Designing a helical minibinder against the anti-sigma F factor antagonist

The chemical problem at this site is to cover a largely nonpolar helical surface while accommodating the charged side chains around it. The target, the anti-sigma F factor antagonist of Bacillota, presents leucines interspersed with glycines and serines, bordered by arginines and glutamates. The binder is a 76-residue miniprotein. All structures and outcomes here are computed, and each verdict comes from a model's assessment of the interface, with no laboratory measurement behind it.

Target sequence: MEIELKLVRKNLIVRLKGELDHHTASCFREEVEREFEKEIAQNLVLNLGELTFMDSSGLGVILGRYRRITEKGGKVVVTNMQPQVERLYSLSGLQKIIPHYRREEEALRNL

Starting binder sequence: MMDERIEAALDEVTSEEEKIYAEIFRNFLKALRSIISDPKRRIRHALGFLEGFLPDVDSTLTEIMEKIEEILEEEQ

Structure prediction before any mutation:
């Protein structure tokens, strides 16, 4: 799994490539936590456009980011999901608390 | 029935925050019924969700997860 980080004002854009599962979830969690510890970012924009696989552990770690970020008043949004990932996401009901958008620019307009 | 025991374990949550997470887990199990017909496989899949989340909480959800795992072992 590869992780790209980009800070745009107070929005941390995280772009994932590969798989988000029980093997990779801790790496994702740690990278995002490290950036938020700098106390610049408030919001997370999670771009899953190059994520080809996600399992229920991936859903759990995304919810964990949501809990930690919203405790400090921030927001979390997801973007660019491939159909197979979007299906799992929608089935989980997670979209009811973490909205998703087609593109990053659309997500940024709702922050 | 296994479903009833799972619901009973989830009902033991008293924190308002943890009730939100338990409700998400319930909805996830319901959604999986249309995809995974075997109750054991369905619940095992949903437990992966809690495992990915647990590092961010040290709470009653850990105890609930353990109870659910016990139910799976007993319902052979």

The binder initially approaches with its second and third helices and the following loop. Its F28 lies against the target's S56, L59, L88 and S92, its F49 and F53 cover the stretch around G60 and L63, and its E17 and D56 pair with arginines. Each round mutates the best design so far, called the template, and is judged against it.

The first round changes I to E at position 35, in the binder's second helix, and the modelled interface improves. The isoleucine packs against the target's L91. Glutamate preserves that contact and adds a salt bridge to the target's R87, suggesting that this position suits a side chain with a nonpolar stem and a charged tip. E35 enters the template.

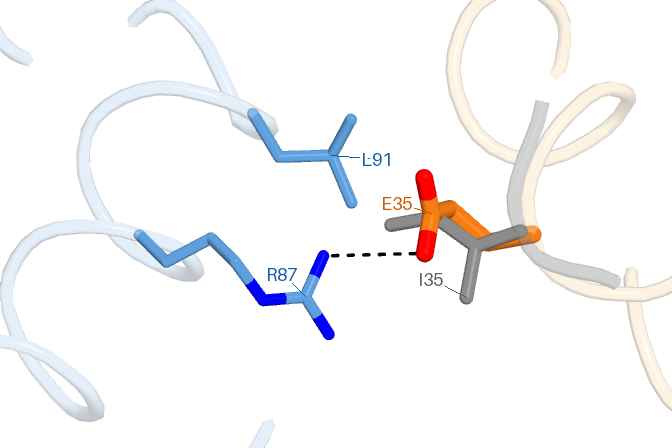
The I35E mutation beside target R87 and L91, with the old side chain in gray, the new one in orange and target residues in blue. In every panel, a dashed line is a polar contact in that particular model; some don't hold up in repeat predictions, and the text doesn't count them.

Changing F to Y at position 53, in the third helix, is predicted to weaken binding. Both rings rest on the target's G60, L63 and G64, although binder D56 stops packing against target R68. The added hydroxyl finds no hydrogen-bond partner on the target and may be awkward to bury on so nonpolar a patch. F53 stays.

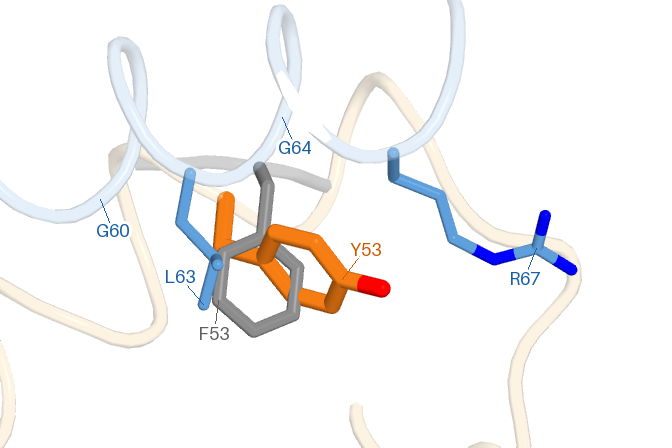
F53Y with target residues G60, L63, G64 and R67.

Round three combines N to H at position 27, H to L at position 45 and A to L at position 46, and predicted affinity rises sharply. L45 keeps the backbone hydrogen bond to target S56 and now also packs against that serine. H27 grazes the target's L91, S92, G93 and K96, where asparagine made no stable contact, while position 46 remains uninvolved. Binder I24 and F25 also gain packing on target L63. Closer nonpolar contact is a plausible cause, but the credit cannot be divided among the mutations. All three are carried forward.

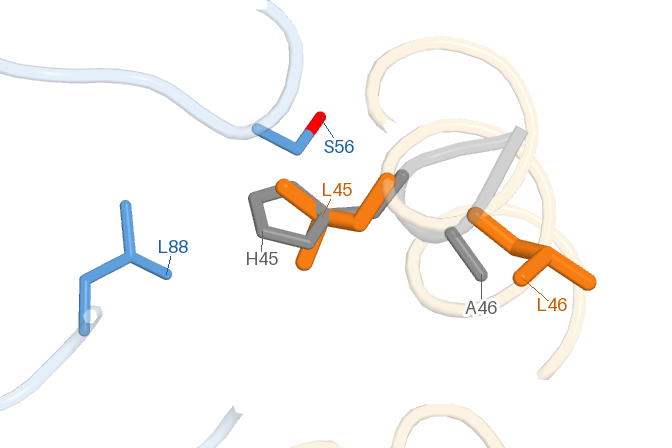
H45L and A46L with target residues S56 and L88.

K to R at position 30, together with G to A at position 52, is superior by the score. Neither residue at position 30 engages the target consistently. In the third helix, G52 made a backbone hydrogen bond with target V61, whereas A52 packs against target S57 and G60. A methyl group may fill the shallow space over these small residues, and alanine generally stabilizes helices, although its effect is not isolated here. Both mutations join the template.

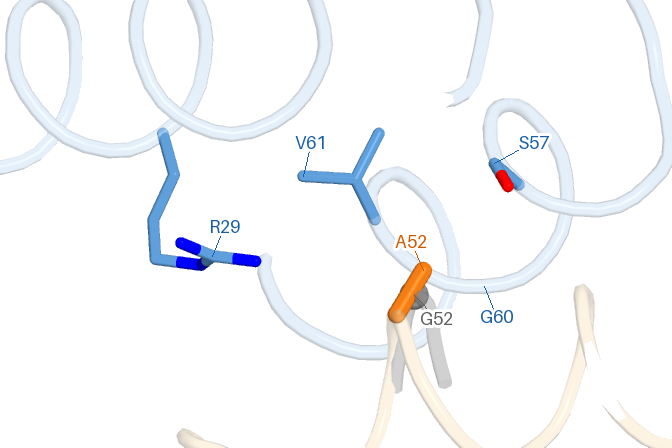
G52A with target residues R29, S57, G60 and V61.

With F to V at position 28, the modelled interface deteriorates severely. From the second helix, the phenylalanine spans the target's S56, L59, L88, L91 and S92, of which valine reaches only S92. The short, branched side chain presumably leaves a gap among the leucines, and the template retains F28.

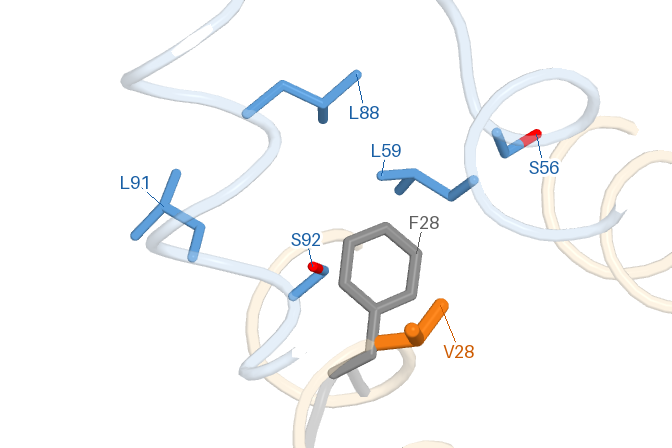
F28V with target residues S56, L59, L88, L91 and S92.

Round six introduces E to R at position 51, A to E at position 52 and D to W at position 56, a combination predicted to be deleterious. Position 51 has no lasting target contact in either form. E52 extends its packing to target A25 and V61 and forms a salt bridge with R29. In the loop, however, tryptophan gives up all of the aspartate's interactions, including salt bridges to target R65 and R68 and a backbone hydrogen bond to R67. That loss may outweigh the new ion pair, and the mutations are discarded.

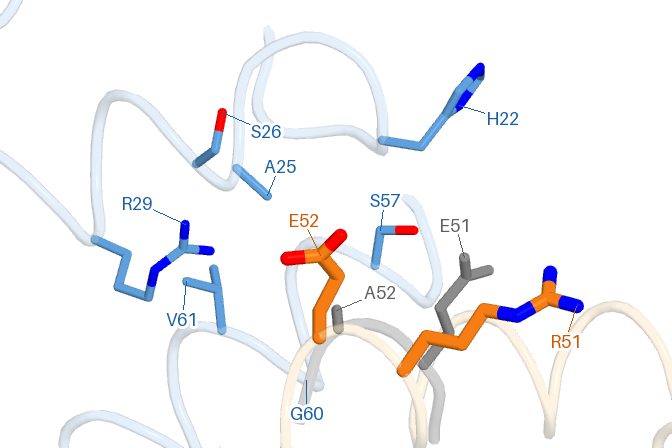
A52E and E51R with nearby target residues, including A25, R29, S57, G60 and V61.

Replacing F with W at position 49, in the third helix, is predicted to weaken binding greatly. The phenylalanine packs against the target's S56, L59, G60, L63 and L94 and makes a backbone hydrogen bond to S56. The variant cannot be placed on the target with confidence, so its contacts are unknown. The larger indole may simply not fit, and F49 is kept.

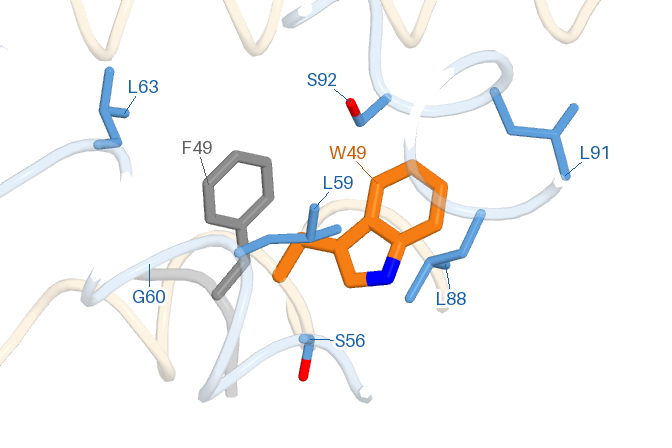
F49W with target residues S56, L59, G60, L63, L88, L91 and S92.

Round eight changes F to L at position 25, F to Q at position 53 and P to E at position 55, and predicted affinity falls steeply. L25 loses a marginal contact with target L63. Q53 still meets G60 and L63 but no longer covers G64 or R67. E55 gains a salt bridge to target R29, while neighbouring binder D56 loses its hydrogen bond to R67 and its packing on R68. Reduced aromatic coverage and a disturbed loop could both contribute. The template is unchanged.

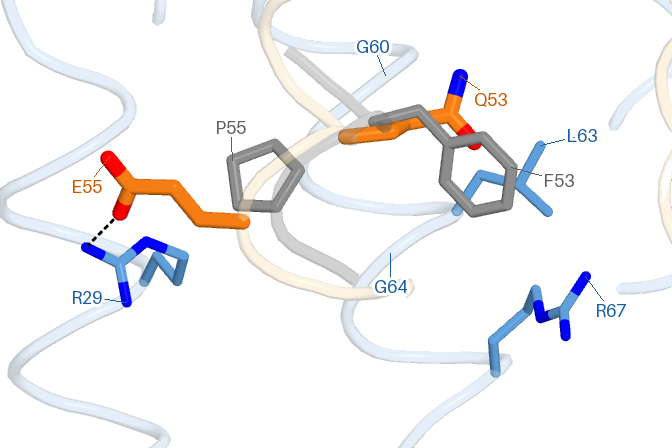
F53Q and P55E with target residues R29, G60, L63, G64 and R67.

F to M at position 49 is predicted to be neutral. Methionine keeps the packing against target S56, L59 and L94, but loses G60, L63 and the backbone hydrogen bond. A flexible hydrophobic chain can apparently stand in for the ring, though it offers no advantage and is not adopted.

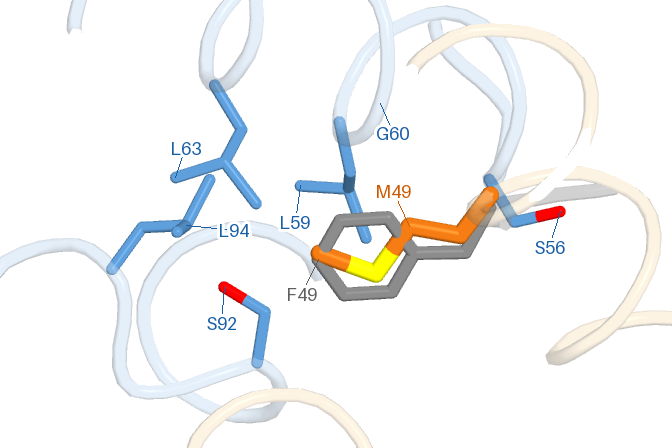
F49M with target residues S56, L59, G60, L63, S92 and L94.

F to S at the same position is inferior by the score. Serine hydrogen-bonds to the target backbone at S56 and G60, but packs only against S56, abandoning the leucines. Taken with the methionine and tryptophan results, this suggests that position 49 needs nonpolar bulk within a limited size, and that hydrogen bonds do not replace it. Phenylalanine remains.

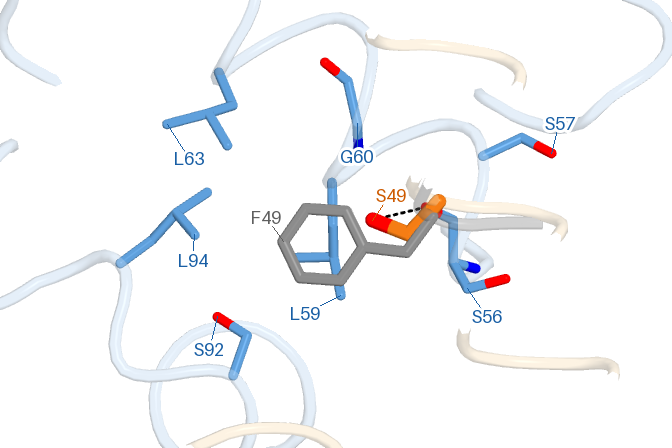
F49S with target residues S56, S57, L59, G60, L63, S92 and L94.

Round eleven pairs F to L at position 28 with D to W at position 56 and is predicted to be strongly deleterious. No reliable binding arrangement emerges. The mutations remove both the ring lying among the target's leucines and the carboxylate that pairs with R65 and R68. Either loss could be responsible, and neither mutation is retained.

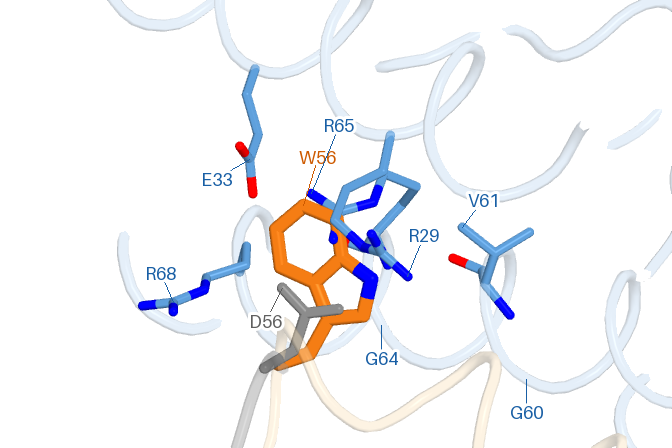
D56W, with the variant laid onto the earlier design's pose, among target residues including E33, G64, R65 and R68.

The next round changes F to L at position 49, E to D at position 51 and A to V at position 52, and is far inferior by the score. Again the model cannot confidently position the binder. Valine may crowd target S57 and G60 where alanine fitted, leucine may fill the phenylalanine's place poorly, and both valine and aspartate tend to destabilize helices. These possibilities cannot be separated, and the template stands.

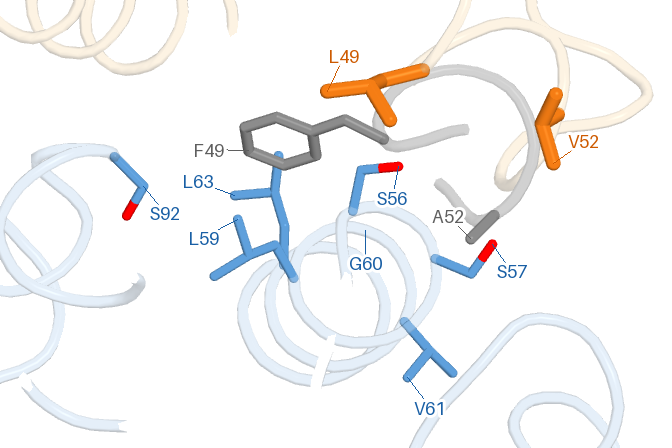
F49L and A52V with target residues S56, S57, L59, G60, V61, L63 and S92.

P to A at loop position 55 leaves predicted affinity essentially unchanged. Proline packs against target R29 and makes a backbone hydrogen bond to R68, while alanine only brushes R29. Binder D56 also loses some packing and its hydrogen bond to R67. These contacts appear dispensable in this setting, but with nothing gained, P55 stays.

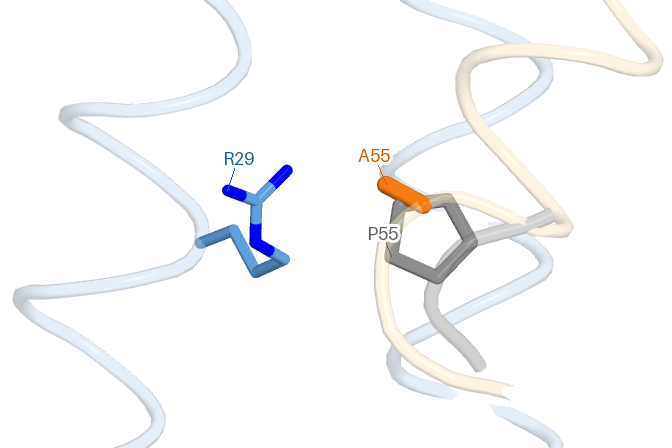
P55A with target residue R29.

Y to L at position 21, combined with V to N at position 57, is predicted to weaken binding. The tyrosine, in the second helix, packs against target L63 and R67, which leucine scarcely reaches. In the loop, asparagine turns a faint contact with R67 into packing and a hydrogen bond, while binder D56 loses its own hydrogen bond to that arginine. The new polar contact may not repay the loss of the ring. Both mutations are set aside.

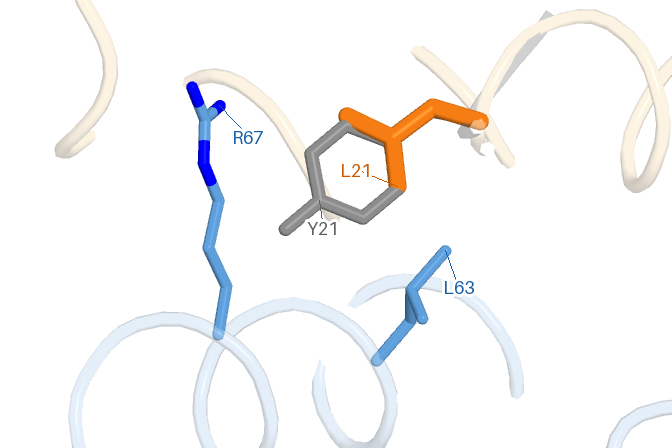
Y21L with target residues L63 and R67.

E to Y at position 17, in the second helix, is predicted to be beneficial. The glutamate forms a salt bridge with target R67, but in several models it also lies near the like-charged E71. Tyrosine hydrogen-bonds to E71, and binder E18 takes over the pairing with R67. Binder I20 and Y21 gain packing on target I97 and Y66, respectively, although some packing elsewhere is lost. The mutation probably helps by replacing a potential repulsion with a hydrogen bond while R67 keeps a partner. Y17 enters the template.

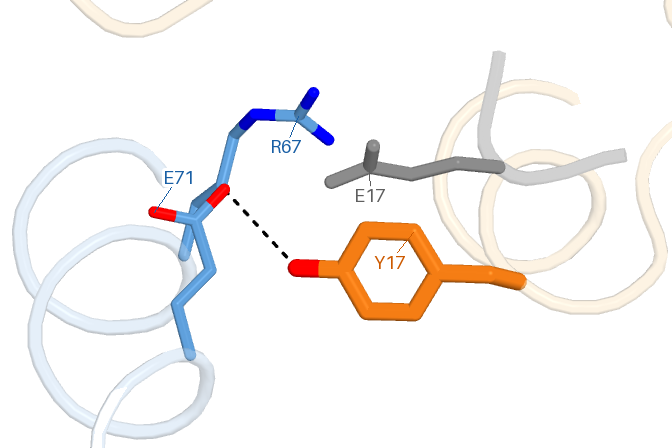
E17Y with target residues R67 and E71.

On changing L to Y at position 45, predicted affinity drops markedly. Tyrosine preserves the leucine's contacts with target S56, adds a hydrogen bond to its backbone and reaches L88. Elsewhere, binder H27 loses its contacts with target G93 and K96, and I20 leaves I97. The local contacts do not explain the decline, though the larger ring may shift the second helix. L45 is retained.

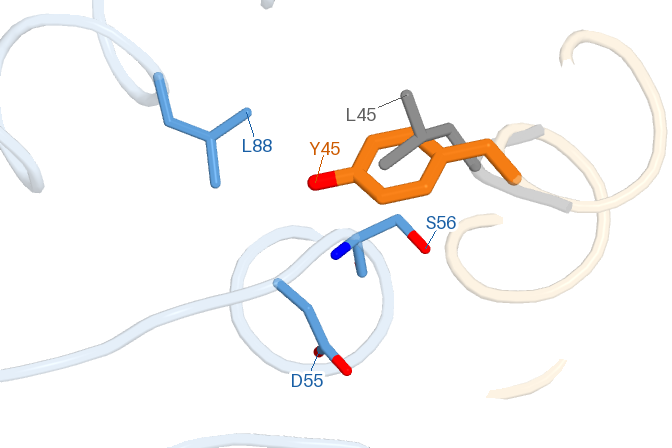
L45Y with target residues D55, S56 and L88.

P to D at position 55 causes a large deterioration of the modelled interface. Aspartate still packs against target R29 and adds a salt bridge to it, but binder E18 loses its bridge to R67, and I20 and I24 lose contact with I97. Since alanine was tolerated on an earlier template, the loss of proline is unlikely to be the whole cause. An acid here may instead draw the binder into a poorer position, which would also fit the round containing E55. The mutation is rejected.

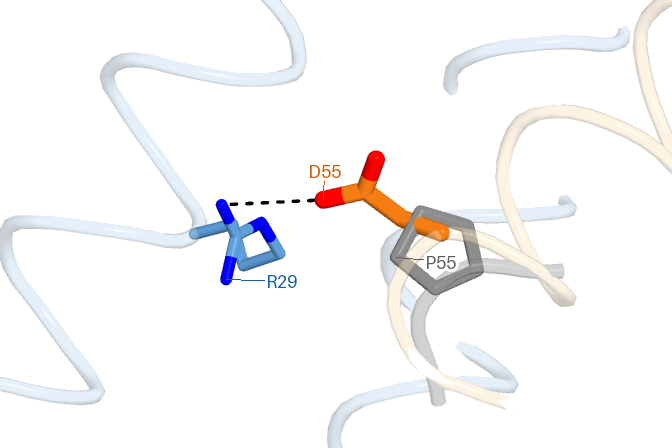
P55D with target residue R29.

The best design overall is the template from round fifteen, carrying Y17, H27, R30, E35, L45, L46 and A52. It is far superior to the starting design by the score, and its interface is predicted with confidence.

Final binder sequence: MMDERIEAALDEVTSEYEKIYAEIFRHFLRALRSEISDPKRRIRLLLGFLEAFLPDVDSTLTEIMEKIEEILEEEQ

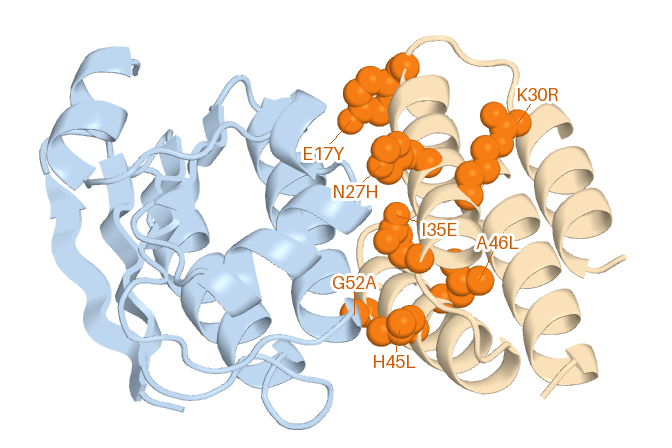
The final complex, with the target in pale blue, the binder in pale orange and side chains that differ from the start as orange spheres.

For this target, the predictions favor a closely fitted hydrophobic centre. Binder position 28 needs a large nonpolar side chain against target L59 and L91, position 49 suits phenylalanine or methionine, and position 53 prefers phenylalanine over target G60 to G64. Leucine at 45, alanine at 52 and histidine at 27 surround this centre, though each was introduced alongside other mutations.

At the rim, the models favor tyrosine at binder position 17 facing target E71 and glutamate at 35 beside L91, although its salt bridge to R87 is absent from the final model. Less directly, they support keeping tyrosine at 21 and aspartate at 56, which pairs with target R65 and R68. They disfavor shrinking F28, placing tryptophan or serine at 49, placing tyrosine at 45 or 53, and adding acids that reach for target R29. New polar contacts are predicted to help mainly where they leave the central packing and the binder's overall placement intact.